The target, a DUF3575 domain-containing protein: MLKKLSLFGLFIITLTTYGYSQKNNIYTELGGAGYTRTFNYERMLTNNILARAGYGSSRAQVPGDKKIRFMPIGAAYLMGLGDHKFELGGGMTMIQGTLEMRGDYIEDNSIFFGGGYRYQKGTGGFLISVKGYYLFLGKFSAPWAGMSLGWTL

The starting binder, a nanobody: QVQLQESGGGLVMTGGSLRLSCAVSGRTVEVLAMAWFRQAPGKEREFVSGMSVTGRKTYSADSVKDRFTISRDKTKNTVYLQMNSLKPEDTAVYYCAAVDIRDILKSGGGEFKIYWGQGTQVTVSS

Here is the predicted structure of the unmutated complex.
């Protein structure tokens, strides 16, 4: 657990230390690859390829320190004209959860594929997207959706 | 709706074995993350053993590692806890618990439910 969190943190720090060059986006996604509400970072690796990483959680309906964490990581291809883009990609979401007091008692990886529309000004600034997803976890699979609001740095 | 029913508890001598069963209804065990917990008199409920949704990973508390094994049978829709080399300190009420990740999707990404059984008493005598 701790090694995974340290590696994720180091990855994020490394990406941000290369500065704000309009290759970096931050956004909140409702639903989507992280099942719930996630805070996400993405980096353009080329003009058409990006990588993303996020974090979110869902809490139990009763009081206590019981939650399930979702950490999507993935890649996507962007294409489009000016500020209007289509995205298609996929990845994996790490699922970890605490059902009682201490430690993680659920650990699984979910697979996702997704695609949709993105509005993103070419000179930076405001970002909005709406995407459809298909999620897989073991024998479970389902369509899902995500909406995002964020900013190009 | 997920309903969980434990069975298989009872009185056993130190060093003996028991197998607890948790019959699951309403949903298949293949979409549930499952776990066993126990609560001894005067103590807080504690984690015993758990199994991921995919079934690829199992986890056990250090105190029961190498003695207790969690498993499931999808055709009977039942989760088991095989308890070997039982000790008096294993005396407790044992509960099974379940989480269905799909409930998070149904809640719009908000909250999840933990489903609990009623428990089964395990008593280990010397």

The site lies mostly on the target's strands. The nanobody's CDR3 loop covers a largely hydrophobic surface, including target Tyr35, Ile68, Phe70, Phe140 and Trp144, and runs alongside target Ser58 to Gln61. CDR2 meets the target's acidic Glu107 and Asp108, while CDR1 reaches its Lys139. Numbering is sequential along each chain rather than by an antibody scheme.

Each variant carries binder mutations and is compared with the reference, the best design so far. All structures and outcomes here are a computational model's reading of the interface, not laboratory measurements.

## Variant 1

Thr54Ser with Ile104Met ranks far lower than the starting design. Serine keeps the hydrogen bonds to target Asp108 but, lacking threonine's methyl group, loses the packing against it. Methionine reaches target Ile68 as well as Phe70, while binder Ser52 and Gly110 lose hydrogen bonds. These losses may outweigh the added packing.

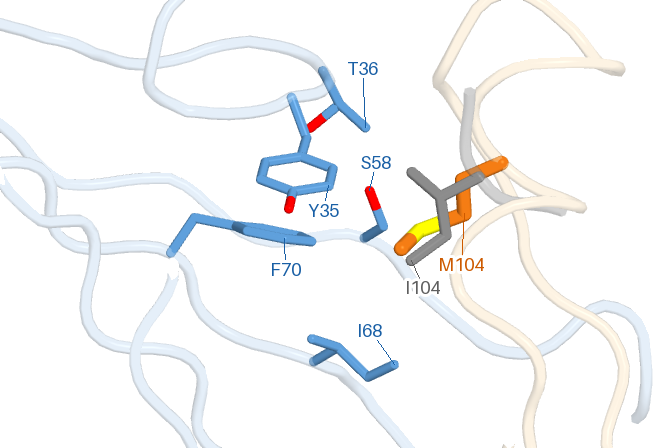
Ile104Met, old side chain gray and new orange, with target Tyr35, Ile68 and Phe70 in blue. In every panel, a dashed line is a polar contact in that particular model; a bond that most other predictions lack is treated as absent in the text.

## Variant 2

Lys57Arg with Glu111Ser ranks about the same, so the reference stays. The salt bridge to target Glu107 disappears, and binder position 111 trades a backbone hydrogen bond to target Ser58 for a hydrogen bond to Gln61. The salt bridge may be dispensable, or its loss offset.

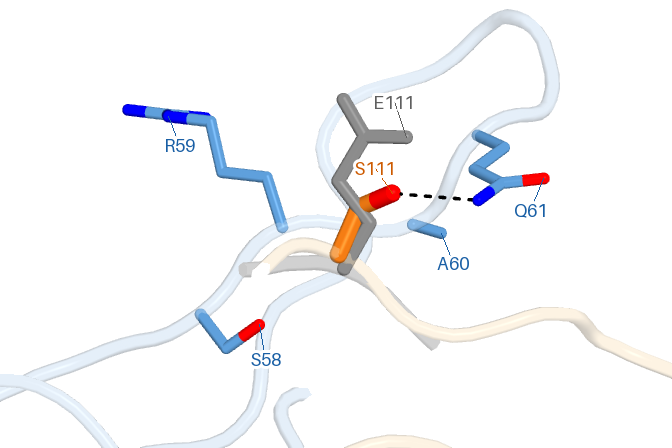
Glu111Ser beside target Ser58 to Gln61.

## Variant 3

Lys57Asp, Arg102Tyr and Lys113Tyr give a better predicted binder, which becomes the reference. In place of the salt bridge, aspartate hydrogen-bonds to the backbone of target Glu107 and rests against Ile106. Binder Tyr102 keeps contact with target Phe140, now pairing two aromatic residues, and binder Tyr113 settles against target Gln61. Any of the three could contribute.

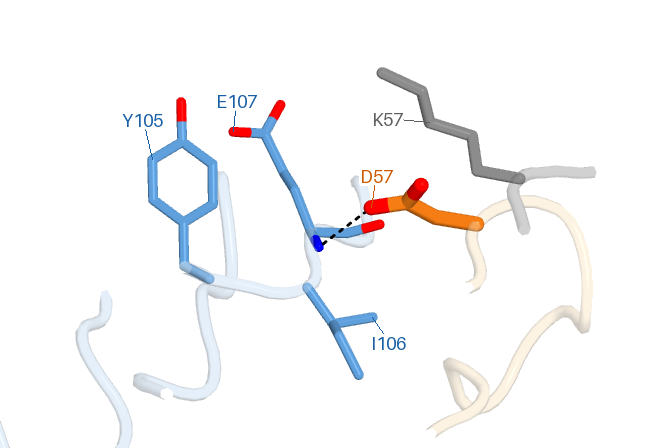
Lys57Asp with target Tyr105, Ile106 and Glu107.

## Variant 4

With Glu30Gln and Gly109Leu, predicted binding is far worse, and the model cannot place the nanobody reliably. In the reference, the glutamate touches target Lys139 and the glycine grazes target Thr36 and Ser58. Leucine may not fit there, or the lost negative charge may matter.

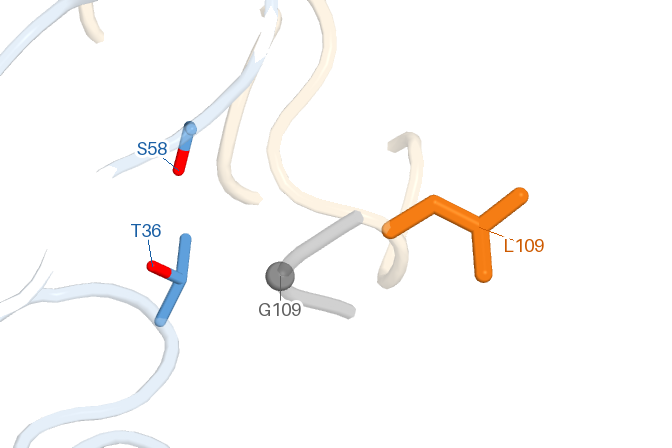
Gly109Leu near target Thr36 and Ser58.

## Variant 5

Glu30Gln, Val99Phe and Phe112Trp together rank far lower, with no dependable binding geometry. Binder Phe112 ordinarily nestles between target segments Ser58 to Ala60 and Lys66 to Ile68, while binder Val99 brushes the same isoleucine. Enlarging both could overcrowd this area.

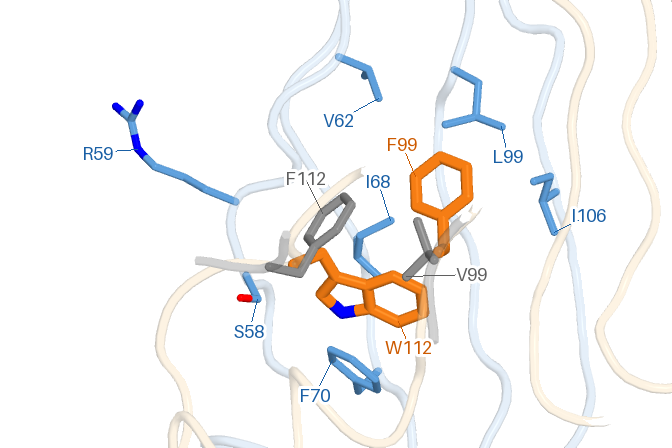
Phe112Trp and Val99Phe among target Ser58, Arg59, Ile68 and Phe70.

## Variant 6

Glu30Asp, Val31Ile and Asp57Lys make a poorer predicted binder. Both mutated CDR1 residues touch target Lys139, but the restored lysine gives up target Ile106 and the Glu107 backbone. Binder Tyr59 also loses its hydrogen bond to target Asp104, suggesting that CDR2 sits less well.

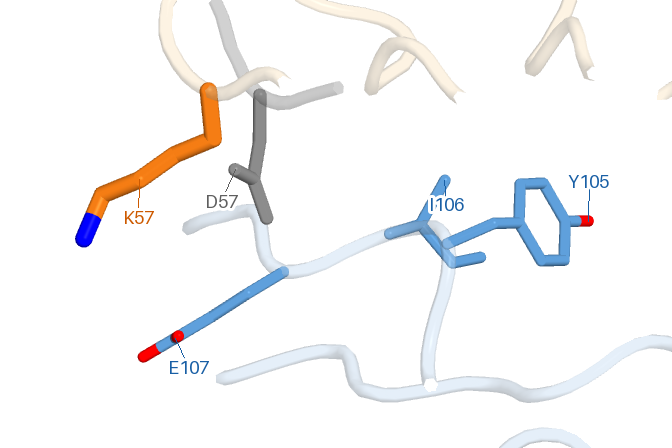
Asp57Lys beside target Tyr105, Ile106 and Glu107.

## Variant 7

Pairing Glu111Gln with Phe112His ranks far lower and leaves the complex uncertain. The glutamate only skims the target, whereas the phenylalanine packs extensively and pairs its backbone with target Arg59 and Gln61. The smaller, more polar histidine is therefore the likelier cause.

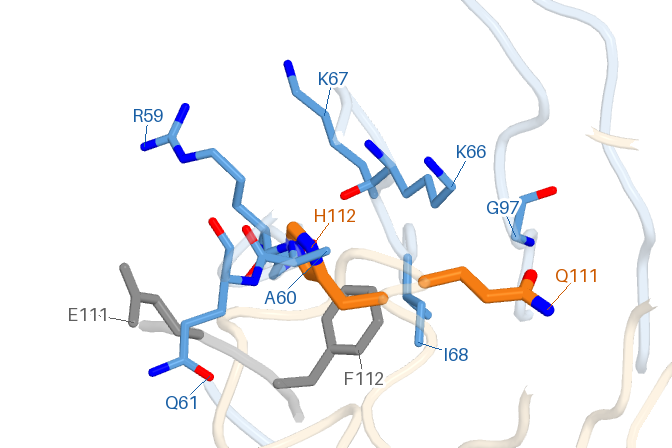
Phe112His and Glu111Gln overlaid on the reference pose, with target Ser58 to Gln61 and Ile68.

## Variant 8

Ile101Leu plus Phe112Tyr is predicted to bind far worse, and no reliable arrangement emerges. Both mutations look conservative. However, leucine branches differently against target Tyr35, Leu137 and Phe140, and tyrosine adds a hydroxyl that may find neither room nor a partner.

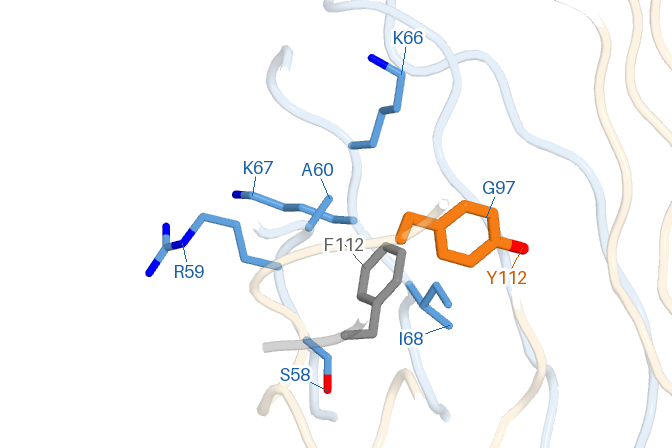
Phe112Tyr laid onto the reference pose, near target Arg59, Lys66 and Ile68.

## Variant 9

The variant carrying Tyr59Phe and Val99Met ranks lower. Phenylalanine preserves the ring's packing but cannot hydrogen-bond to target Asp104. Methionine presses against target Ile68, while binder Phe112 loses its backbone bond to target Gln61. Added packing apparently fails to repay the lost hydrogen bonds.

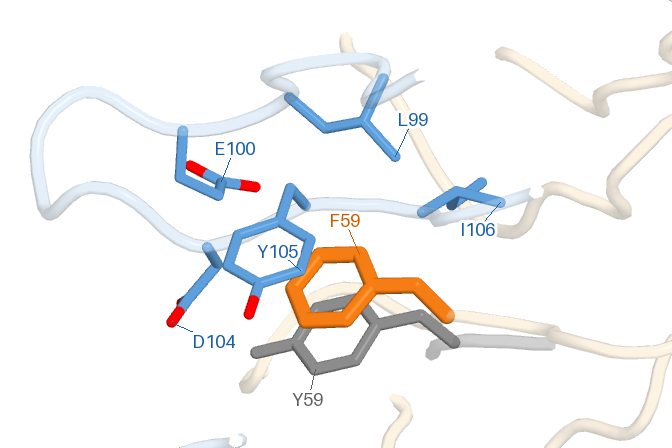
Tyr59Phe with target Leu99, Asp104 and Ile106.

## Variant 10

Ser52Thr, Asp57Leu and Tyr102Leu yield a much poorer predicted binder. Threonine retains the hydrogen bond to target Asp108, and binder Leu102 still touches target Phe140, though without a ring. Binder Leu57 loses both target Ile106 and the Glu107 backbone bond, a plausible part of the cost.

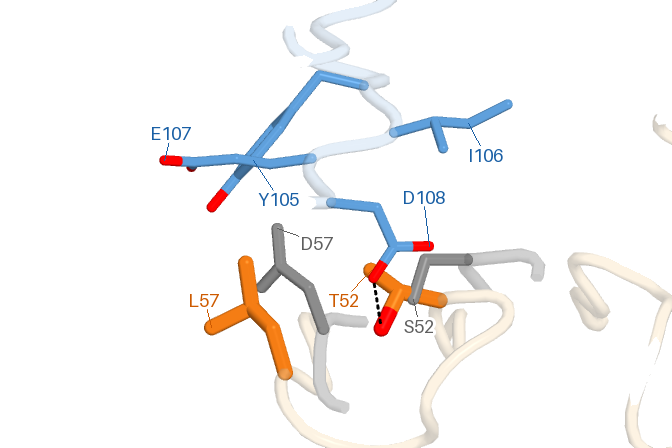
Ser52Thr and Asp57Leu along target Tyr105 to Asp108.

## Variant 11

With Leu105Arg, Glu111Lys and Ile114Val, the design ranks lower and shifts on the target. The lysine and valine gain contacts along target Arg59 to Val62, but arginine abandons leucine's place against target Tyr35, Phe140 and Trp144. That aromatic patch probably prefers a nonpolar partner.

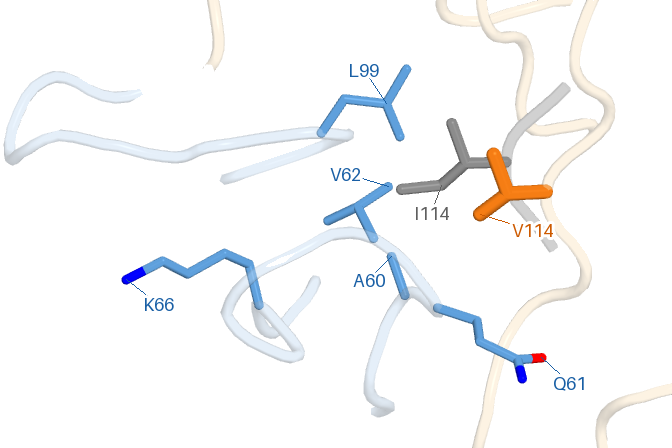
Ile114Val near target Ala60, Gln61 and Val62.

## Variant 12

Ser52His and Ile104Val rank far lower, leaving the nanobody's position unresolved. Histidine may be too bulky where serine bonds to target Asp108, and valine shortens a side chain that reaches target Ile68 and Phe70.

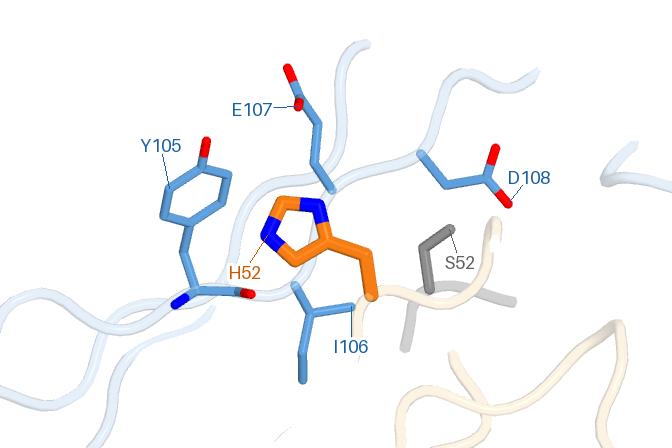
Ser52His beside target Glu107 and Asp108.

## Variant 13

Combining Glu30Arg, Asp57Gly and Gly110Ile makes predicted binding far worse. The nanobody moves, and arginine contacts target Phe140 instead of Lys139, perhaps through charge repulsion. Glycine bonds to the target's Glu107 backbone but loses Ile106, while isoleucine keeps the backbone pairing with target Arg59. The rearrangement obscures each mutation's share.

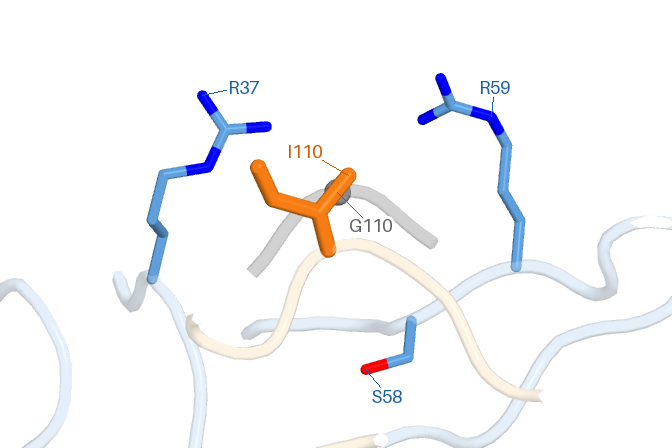
Gly110Ile with target Arg37, Ser58 and Arg59.

## Variant 14

Gly108Leu with Glu111Tyr ranks higher and is carried forward as the reference. Leucine reaches target Trp144, where glycine makes no lasting contact. Tyrosine lies along target Arg59, Ala60 and Gln61, a stretch that glutamate only grazes. Both seem to extend the interface without disturbing its existing contacts.

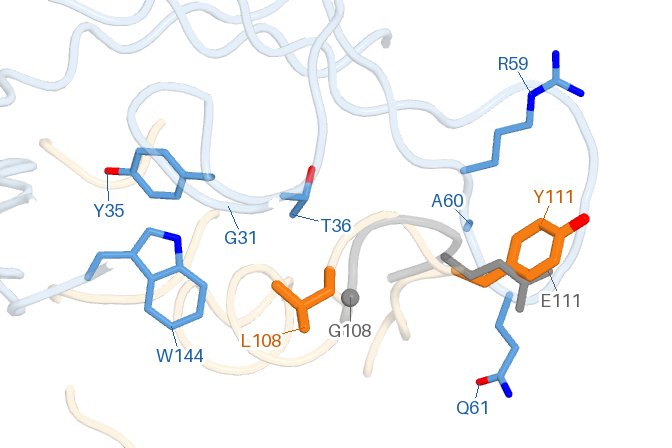
Glu111Tyr and Gly108Leu with target Arg59 to Gln61 and Trp144.

## Variant 15

Glu30Asp with Phe112Tyr is predicted to bind far worse, with no trustworthy placement. Glu30Asp still allows contact with target Lys139 in variant 6, whereas every replacement of binder Phe112 accompanies an uncertain complex. Suspicion thus falls on the added hydroxyl.

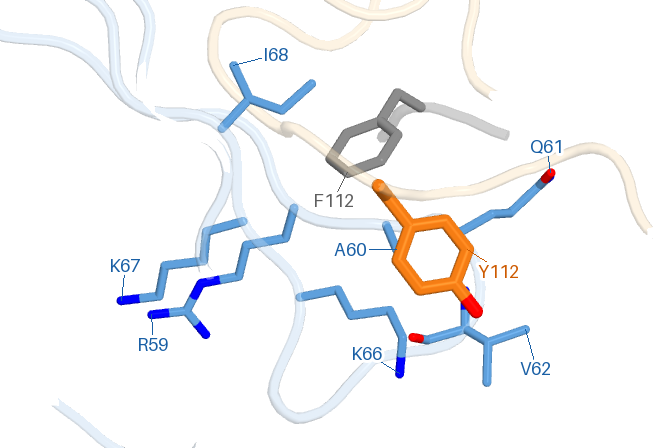
Phe112Tyr superimposed on the reference pose, among target Arg59, Gln61 and Ile68.

## Variant 16

Ser52Ala, Thr54Ile and Leu105Ile rank far lower, and the model finds no convincing fit. The first two remove hydroxyls suited to hydrogen bonding with target Asp108, and the third reshapes the side chain facing the aromatic patch. Either change could be costly.

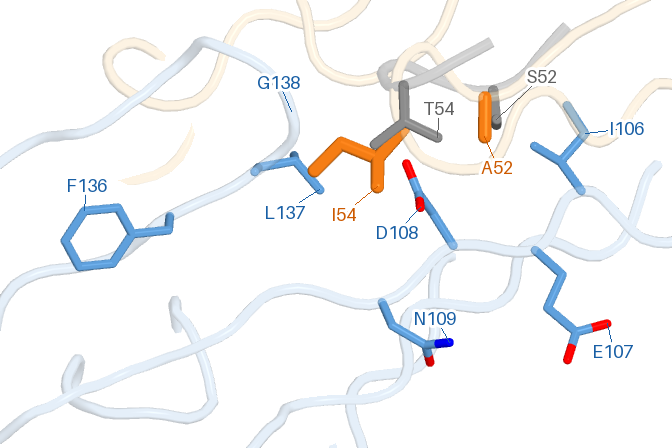
Thr54Ile and Ser52Ala near target Asp108 and Leu137.

## Variant 17

Leu105Lys and Tyr111Leu produce a much poorer predicted binder whose orientation is unclear. Lysine brings charge to target Tyr35, Phe140 and Trp144, echoing variant 11, while leucine removes the ring lying along target Arg59 to Gln61. Both may weaken packing.

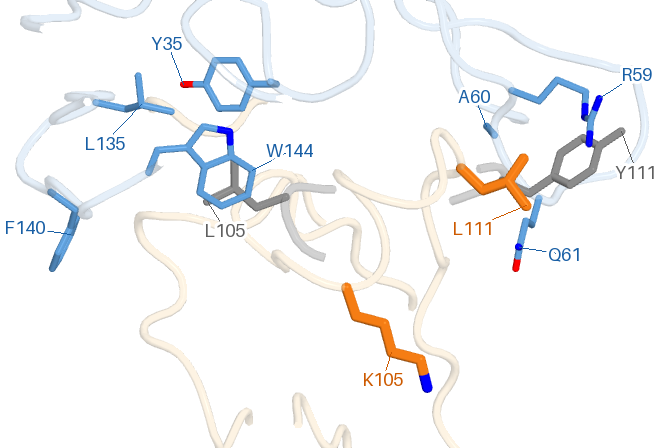
Tyr111Leu and Leu105Lys with target Tyr35, Arg59, Gln61, Phe140 and Trp144.

## Variant 18

Val31Ile with Asp57Lys ranks lower. As in variant 6, isoleucine adds contact with target Lys139, lysine loses aspartate's hold on target Ile106 and Glu107, and binder Tyr59 releases target Asp104. The contacts point to the lysine, although these mutations are never tested apart.

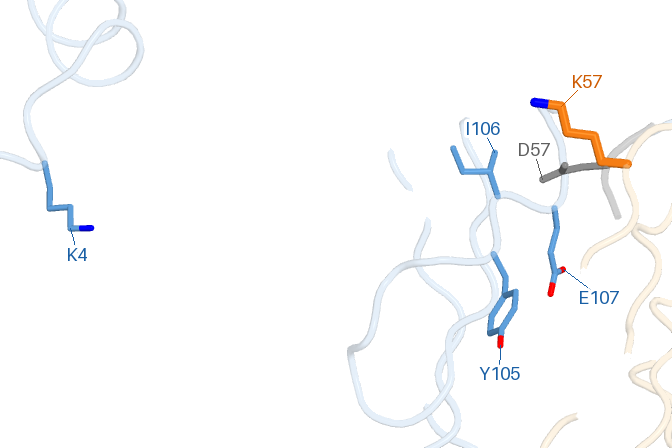
Asp57Lys near target Tyr105, Ile106 and Glu107.

## The resulting design

Variant 14 is the best overall and ranks far higher than the start, with a confidently predicted interface. It carries Lys57Asp, Arg102Tyr, Gly108Leu, Glu111Tyr and Lys113Tyr.

Its sequence: QVQLQESGGGLVMTGGSLRLSCAVSGRTVEVLAMAWFRQAPGKEREFVSGMSVTGRDTYSADSVKDRFTISRDKTKNTVYLQMNSLKPEDTAVYYCAAVDIYDILKSLGGYFYIYWGQGTQVTVSS

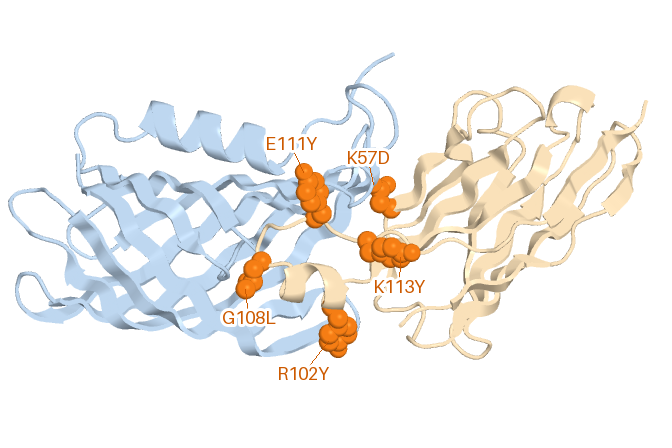
The final complex, target pale blue and binder pale orange, with mutated side chains as orange spheres.

## What this target wants

Because the mutations come in groups, preferences at single positions are inferences. In CDR3, the predictions favor phenylalanine at 112, flanked by tyrosines at 111 and 113, against target Ser58 to Gln61. They also favor hydrophobic or aromatic side chains, namely binder Ile101, Tyr102, Ile104, Leu105 and Leu108, over the target's aromatic surface.

In CDR2, they favor specific hydrogen bonds: small hydroxyl residues at binder 52 and 54 for target Asp108, tyrosine at 59 for target Asp104, and aspartate at 57 for the target's Glu107 backbone, even though charge alone would suggest lysine.

The predictions disfavor replacing binder Phe112, even with another aromatic, putting positive charge at binder 105, or stripping CDR2 of its hydroxyls. More tentatively, they favor leaving binder Glu30, Gly109 and Gly110 unchanged.